The target was a co-chaperone DjlA N-terminal domain-containing protein.

Target sequence: MTNRYSIIDLLKPLALTVIIDNKIRDPELSEFVVQADGVLELLGYGDVMTRQSILAWYYEHETELVARIKDARKNTYVLTALTRFKDDDMAVEAMYDAMLAISISDKEYHEHESDLVKSAASLWGYERPPFQVTGRK

Starting minibinder sequence: SINWMIFMRLNLFIMLLGLITGKEYPTPDSMNEDVLKAWFKELISIVEEKAKSGDPQLISLLERAKESRKRFFN

Predicted complex (target, then binder):
């Protein structure tokens, strides 16, 4: 077990993946809960939250997170959240995979590649996401 | 549990493969470790063949899938 990260540290990048495009879709929120549960388990926080409490956490923080994404300092806010995991290969891998899973959870419609996932890939040294978001006709 | 994490990672890679190729692929319906190991082997085989095209997204997926399999099943 480790005390290196707070619950907010671990859940914020995942929640931002849900809200970053200013559209909250049921598949992405459902996937956020599943992925957050998995990340907490993987990093040694498995007994801290249930899926129900993860969802409650999301609703408790949603208004603030949305406000931060609309703020002129959005890029600093996002970068700070991602940089928290710099030099922790296990945490970075878990977080990046979870963010990808959330971002592709809606297979029916894609508008554009997520800027958040691209930023995470660039910061953490991963290849750009292997998909392009395209509109459905 | 470790099987849950293996299952989630395998589903992610299968979904990524589907997005890259424009095809739909089946996903596992079991968390049994032997089943998941077989699915990983098959996934890597498929991605490896397709990555021969030189597509950097497929090459990246291949490398991530291989590293993930090594982590879970060394």
């Amino acid at each position: 077990m480790t005390n290196r990260y707070s619950i907010i540290d671990l859940l914020k990048p995942l929640a931002l993946t849900v809200i970053i495009d200013n559209k909250i879709r049921d598949p992405e929120l459902s996937e956020f809960v599943v992925q957050a549960d998995g990340v907490l388990e993987l990093l040694g926080y498995g007994d801290v939250m249930t899926r129900q409490s993860i969802l409650a956490w999301y609703y408790e923080h949603e208004t603030e997170l949305v406000a931060r994404i609309k703020d002129a300092r959005k890029n600093t806010y996002v970068l700070t959240a991602l940089t928290r995991f710099k030099d922790d290969d296990m945490a970075v891998e878990a977080m990046y995979d979870a963010m990808l899973a959330i971002s592709i959870s809606d297979k029916e419609y894609h508008e554009h590649e997520s800027d958040l996932v691209k930023s995470a890939a660039s910061l953490w040294g991963y290849e750009r996401p292997p998909f392009q978001v395209t509109g459905r006709k | 549990s470790i099987n849950w994490m293996i299952f989630m990672r395998l589903n992610l890679f299968i979904m990524l493969l589907g997005l890259i190729t424009g095809k739909e692929y089946p996903t596992p319906d079991s968390m049994n470790e032997d089943v998941l190991k077989a699915w990983f082997k098959e996934l890597i085989s498929i991605v490896e063949e397709k990555a021969k095209s030189g597509d950097p997204q497929l090459i990246s997926l291949l490398e991530r899938a291989k590293e993930s399999r090594k982590r879970f099943f060394n």

All structures and outcomes described here were computed, and none was confirmed by experiment.

After S30E, the predicted affinity for the target was about the same. The change put a negative charge in place of a small hydroxyl side chain in a binder loop. Neither the starting design nor the mutant could be placed reliably on the target, so there were no contacts to interpret. The starting design remained the incumbent, the best design so far and the parent of the next mutant.

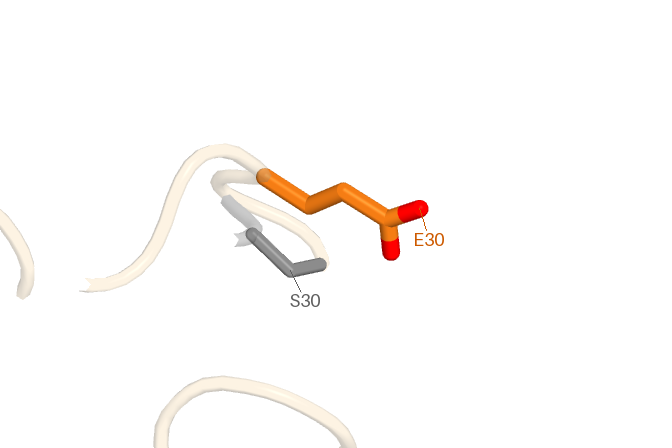
The S30E site, with the old side chain in gray and the new one in orange; target residues, blue in close-ups, are too distant to appear. Only one of the repeated predictions is pictured each time, with dashes for its possible hydrogen bonds; only those that persist from model to model count as bonds in the text.

With R9E in place, the binder was predicted to underperform the incumbent. This change reversed a charge in helix 1, from positive to negative. The binding mode was again uncertain both before and after, so the loss could not be traced to any partner on the target. R9 was retained.

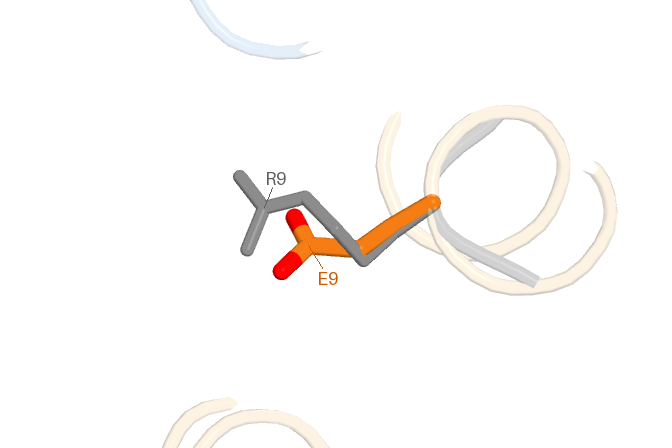
The R9E site, with the old binder superimposed on the new pose and no target residue near enough to draw.

With R64D, the computed affinity of the binder for the target rose sharply. While position 64 in helix 3 held arginine, the complex had no dependable geometry. Aspartate lay against target Q132 and V133 and formed hydrogen bonds to the V133 backbone and to T134. A short carboxylate is a good hydrogen bond acceptor, and it probably anchored this target loop in a way that the long, positive arginine could not. The mutant became the incumbent.

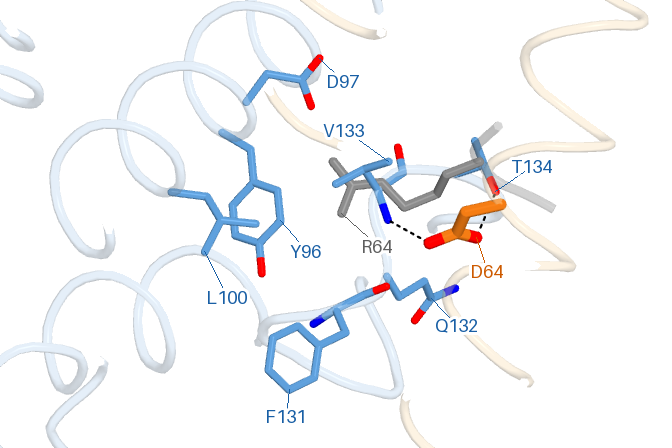
R64D beside target Y96, D97, L100 and the stretch from F131 to T134.

In the M15K mutant, predicted recognition of the target was essentially intact. M15, in binder helix 1, had rested on A101, I104 and S105 of a target helix, whereas lysine only grazed target E31 and I104. Binder L16 also lost contact with target L100, as did binder E67 with target T134. These contacts were apparently dispensable, and another flexible, unbranched side chain could stand in for methionine. With nothing gained, M15 was kept.

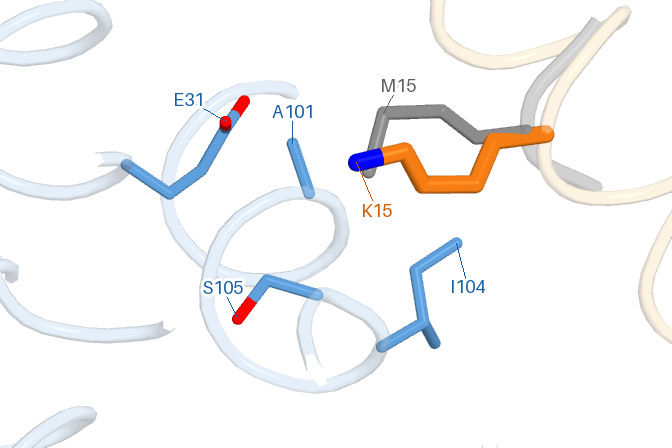
M15K with target E31, A101, I104 and S105.

After L19V, the modelled affinity was much as before. Leucine at this helix 1 position had touched target I104, Y109 and F131; the shorter valine kept I104 and met K107 and E108 instead. Elsewhere, binder D64 gained a salt bridge to target R128, while binder M15 parted from target S105. Gains and losses seem to have balanced, and the change was not carried forward.

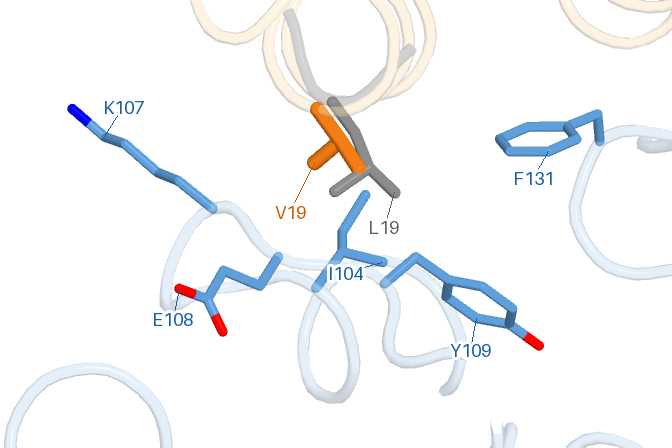
L19V among target I104, K107, E108, Y109 and F131.

With S60P in place, the binder roughly matched the incumbent in predicted affinity. S60, in helix 3, had made only glancing contact with target F131, and proline made equally little with target R128. Binder Q57 lost its packing against target F131. Proline often disturbs a helix, but here one marginal contributor appears simply to have replaced another. The incumbent stood.

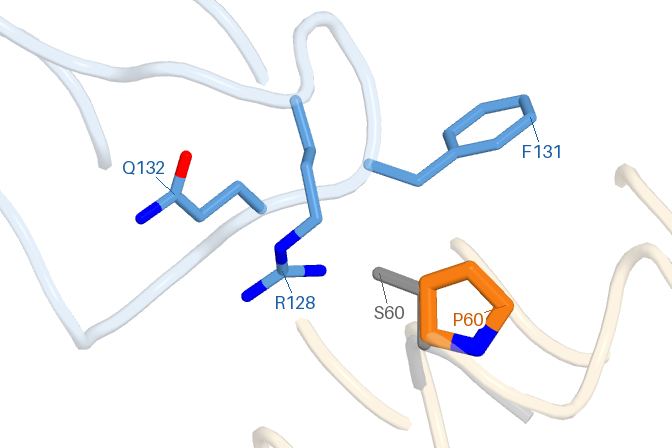
S60P near target R128, F131 and Q132.

With S60Q, the predicted affinity rose. Where serine had scarcely reached target F131, glutamine formed a hydrogen bond to target R128 and lay against Q132. Its longer side chain ends in an amide, and that pairing of reach and polarity probably let it engage a loop that serine and proline could only skim. The new incumbent carried S60Q+R64D.

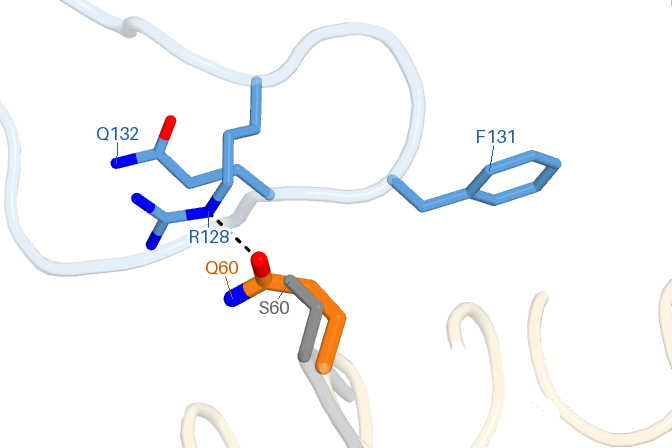
S60Q near target R128, F131 and Q132.

In the W4L mutant, modelled recognition of the target was better. The tryptophan, near the start of binder helix 1, had covered target G38, E41 and L42 and donated a hydrogen bond to the G38 backbone. Leucine kept only the packing with E41 and L42, and binder M8 lost contact with target Q35. The contacts alone did not explain the gain, although a smaller hydrophobic side chain may have fitted more easily against this target helix. W4L+S60Q+R64D became the incumbent.

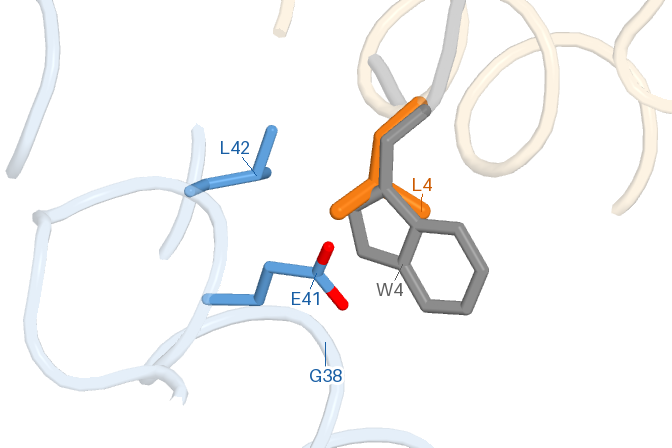
W4L against target G38, E41 and L42.

After S68Q, the computed affinity was lower. Serine, late in binder helix 3, had only brushed target T134. Glutamine packed against that residue, and the neighboring binder E67 gained a hydrogen bond to it. Added contact therefore did not guarantee a better design; the larger side chain may have been awkward to accommodate at this edge of the interface. S68 was retained.

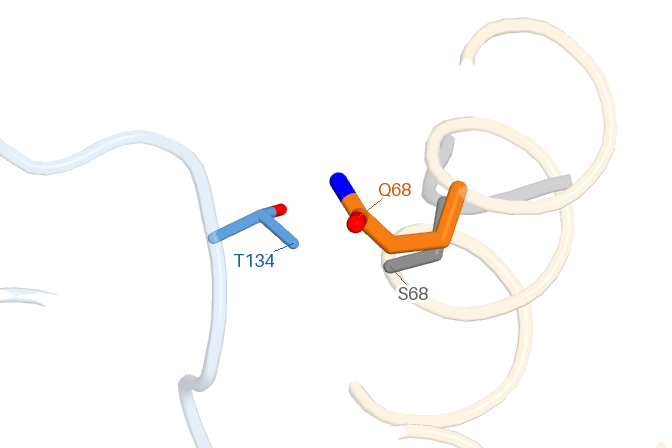
S68Q beside target T134.

With M5N in place, the binder was predicted to fall far short of the incumbent. M5, in helix 1, had lightly touched target L42 and M90, and asparagine kept only a faint contact with L42. So small a difference in contacts hardly accounted for so large a loss. Possibly a polar amide was unwelcome beside these hydrophobic residues, or asparagine, a poor helix former, weakened the start of the helix. The change was dropped.

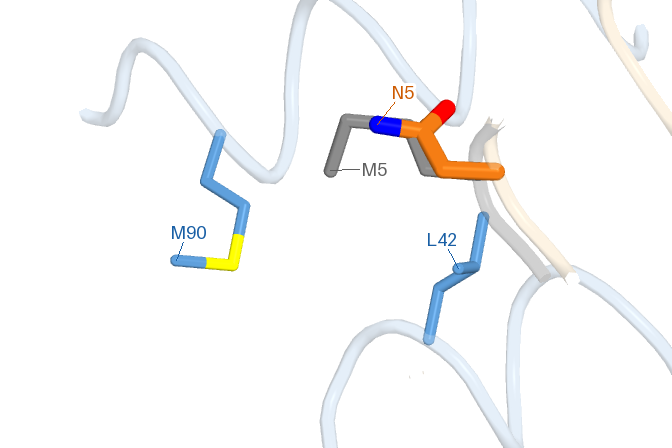
M5N with target L42 and M90.

With Q57H, the expected affinity stayed about where it was. Both glutamine and histidine at this position early in binder helix 3 leaned on target F131. The imidazole ring found no new partner and seemed to offer the phenyl ring nothing beyond what glutamine already supplied. The incumbent kept Q57.

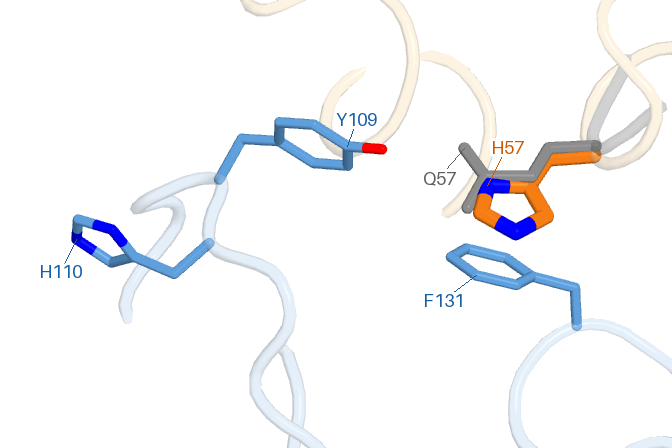
Q57H near target Y109, H110 and F131.

In the M15W mutant, predicted recognition was much poorer. Tryptophan preserved methionine's contacts with target I104 and S105 but exchanged A101 for E31. Packing also disappeared farther away, between binder M8 and target L42, binder I20 and target F131, and binder D64 and target V133. A new salt bridge from binder R9 to target E93 did not compensate. Since flexible lysine had been tolerated here, the likely fault was the rigid bulk of the indole, which may have propped the surfaces apart. M15 stayed.

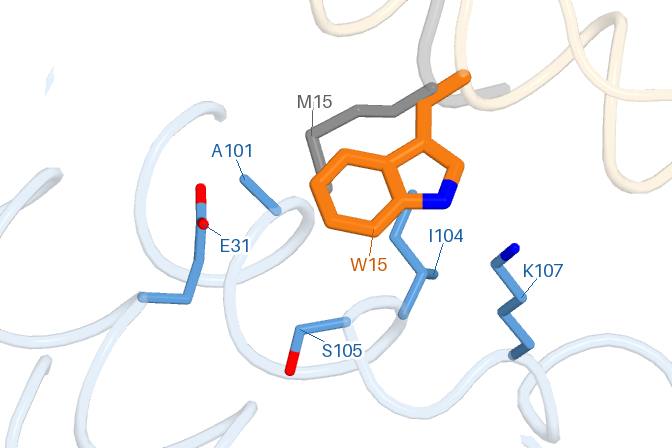
M15W among target E31, A101, I104, S105 and K107.

After L16E, the modelled affinity was far lower. L16, in binder helix 1, had spanned target I104 and F131, whereas glutamate touched only F131, and the binder shifted on the target. Binder R9, L12 and F13 all lost their packing with target V133. New contacts joined binder R9 to target E93, binder L19 to target V133 and binder Q57 to the backbone of target Q132. The cost of burying a charge in a hydrophobic patch probably drove the rearrangement, and the mutant was set aside.

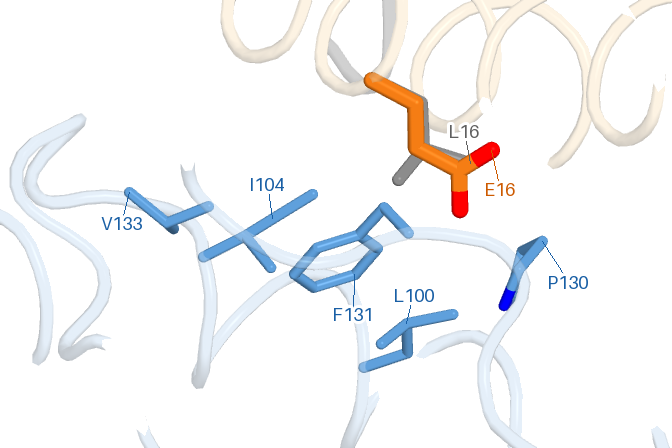
L16E with target L100, I104, P130, F131 and V133.

With R9H in place, the binder trailed the incumbent by a wide margin in computed affinity. Arginine had formed a salt bridge with target D97 and packed against both D97 and V133; histidine offered only a hydrogen bond to D97. Binder L12 and F13 also came away from target V133. At target R128, binder Q60 traded its hydrogen bond for simple packing and binder D64 gained a salt bridge. Together with R9E, this result suggested that position 9 needed a long, positive side chain facing the acidic D97. R9 was kept.

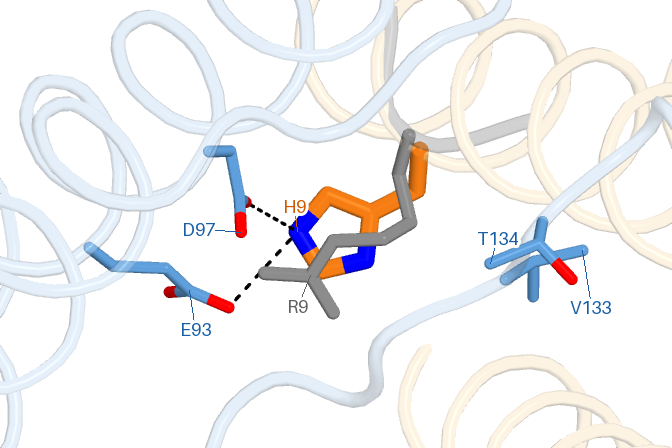
R9H with target E93, D97, V133 and T134.

With E67H, the predicted affinity fell. Histidine lay against target T134 as the helix 3 glutamate had, but nearby contacts suffered. Binder D64 lost its packing with target V133 and its hydrogen bond to T134, and binder Q60 separated from target Q132. This looser hold on the target loop probably outweighed a new salt bridge between binder R9 and target E93. The incumbent was unchanged.

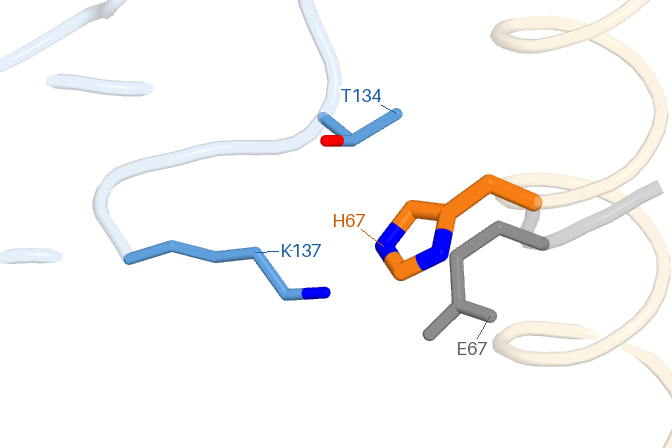
E67H beside target T134 and K137.

In the Q57V mutant, computed recognition of the target was preserved. Valine contacted target F131, as glutamine and histidine had. An amide, an aromatic ring and a small branched hydrocarbon thus served about equally, suggesting that this contact depended little on side chain chemistry. The change was not adopted.

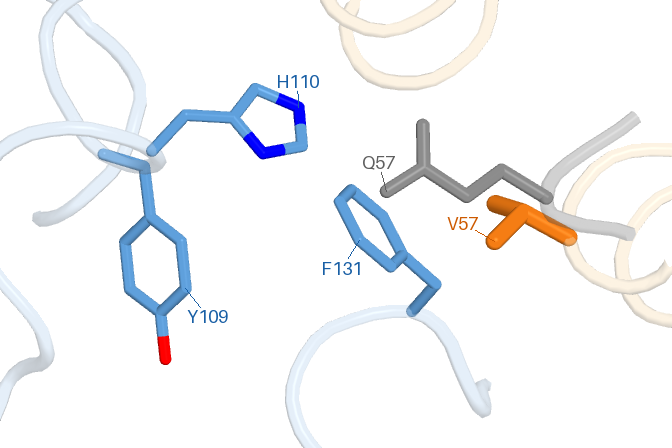
Q57V near target Y109, H110 and F131.

After E67M, the expected affinity was lower. Methionine made less contact with target T134 than glutamate had. As with histidine, binder D64 lost its packing with target V133 and its hydrogen bond to T134, while binder R9 gained a salt bridge to target E93. That such different replacements had similar consequences implied that glutamate helped keep helix 3 aligned with the target loop. E67 remained.

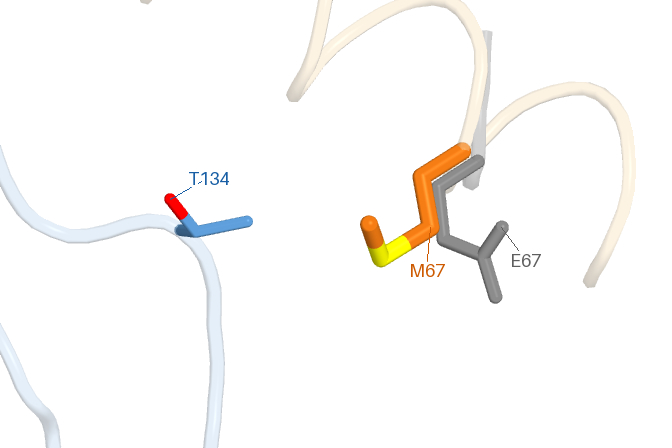
E67M beside target T134.

With S68H in place, the binder was predicted to underperform the incumbent severely. Serine's slight contact with target T134 gave way to a histidine with no consistent partner. Binder Q60 lost its packing with target Q132, and binder D64 with target V133 and T134. New contacts from binder R9 to target E93 and from binder L16 to target L100 did not make up the difference. As with glutamine, extra bulk at position 68 seemed to be a liability, and serine was kept.

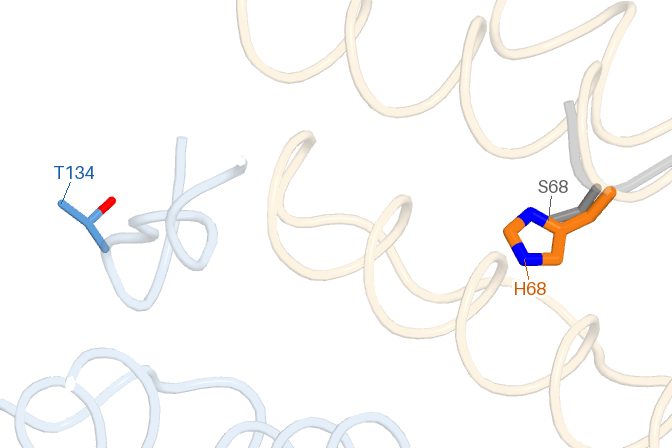
S68H beside target T134.

The best design in the series was W4L+S60Q+R64D, which ranked far above the start in predicted binding and had a confidently modelled interface.

Final sequence: SINLMIFMRLNLFIMLLGLITGKEYPTPDSMNEDVLKAWFKELISIVEEKAKSGDPQLIQLLEDAKESRKRFFN

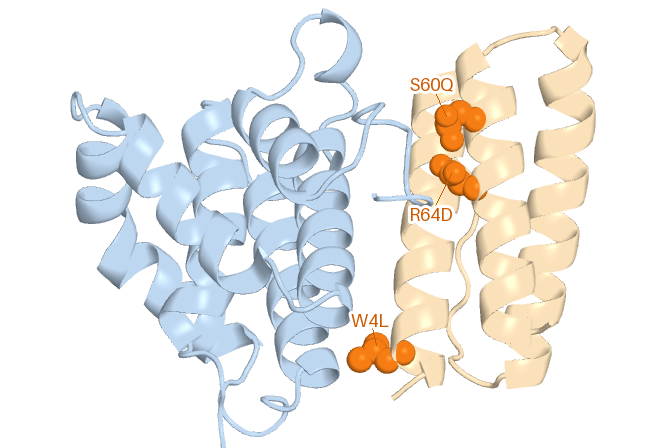
The final complex, with the target in pale blue, the binder in pale orange and the side chains of W4L+S60Q+R64D as orange spheres.

The predictions favored a binder whose helix 1 presented a mostly hydrophobic face. Binder L4 and M8 met the target helix around L42, with leucine preferred to tryptophan at position 4. Binder L12, F13, M15, L16, L19 and I20 covered the target patch formed by L100, A101, I104, F131 and V133. Complementary charges bordered this face, notably binder R9 against target D97. Binder E24 and R71 also paired with target K107 and E93, respectively, although neither was varied.

Along helix 3, the predictions favored polar side chains able to hold the target loop from R128 to T134: glutamine at position 60, glutamate at 67 and, above all, aspartate at 64, with a small serine at 68. Binder position 57 was permissive, 19 accepted valine and 15 accepted lysine. The binder features predicted to be worth avoiding were arginine at 64, a negative charge at 16, a bulky ring at 15, asparagine at 5, larger side chains at 68, and the loss of either the positive charge at 9 or the glutamate at 67.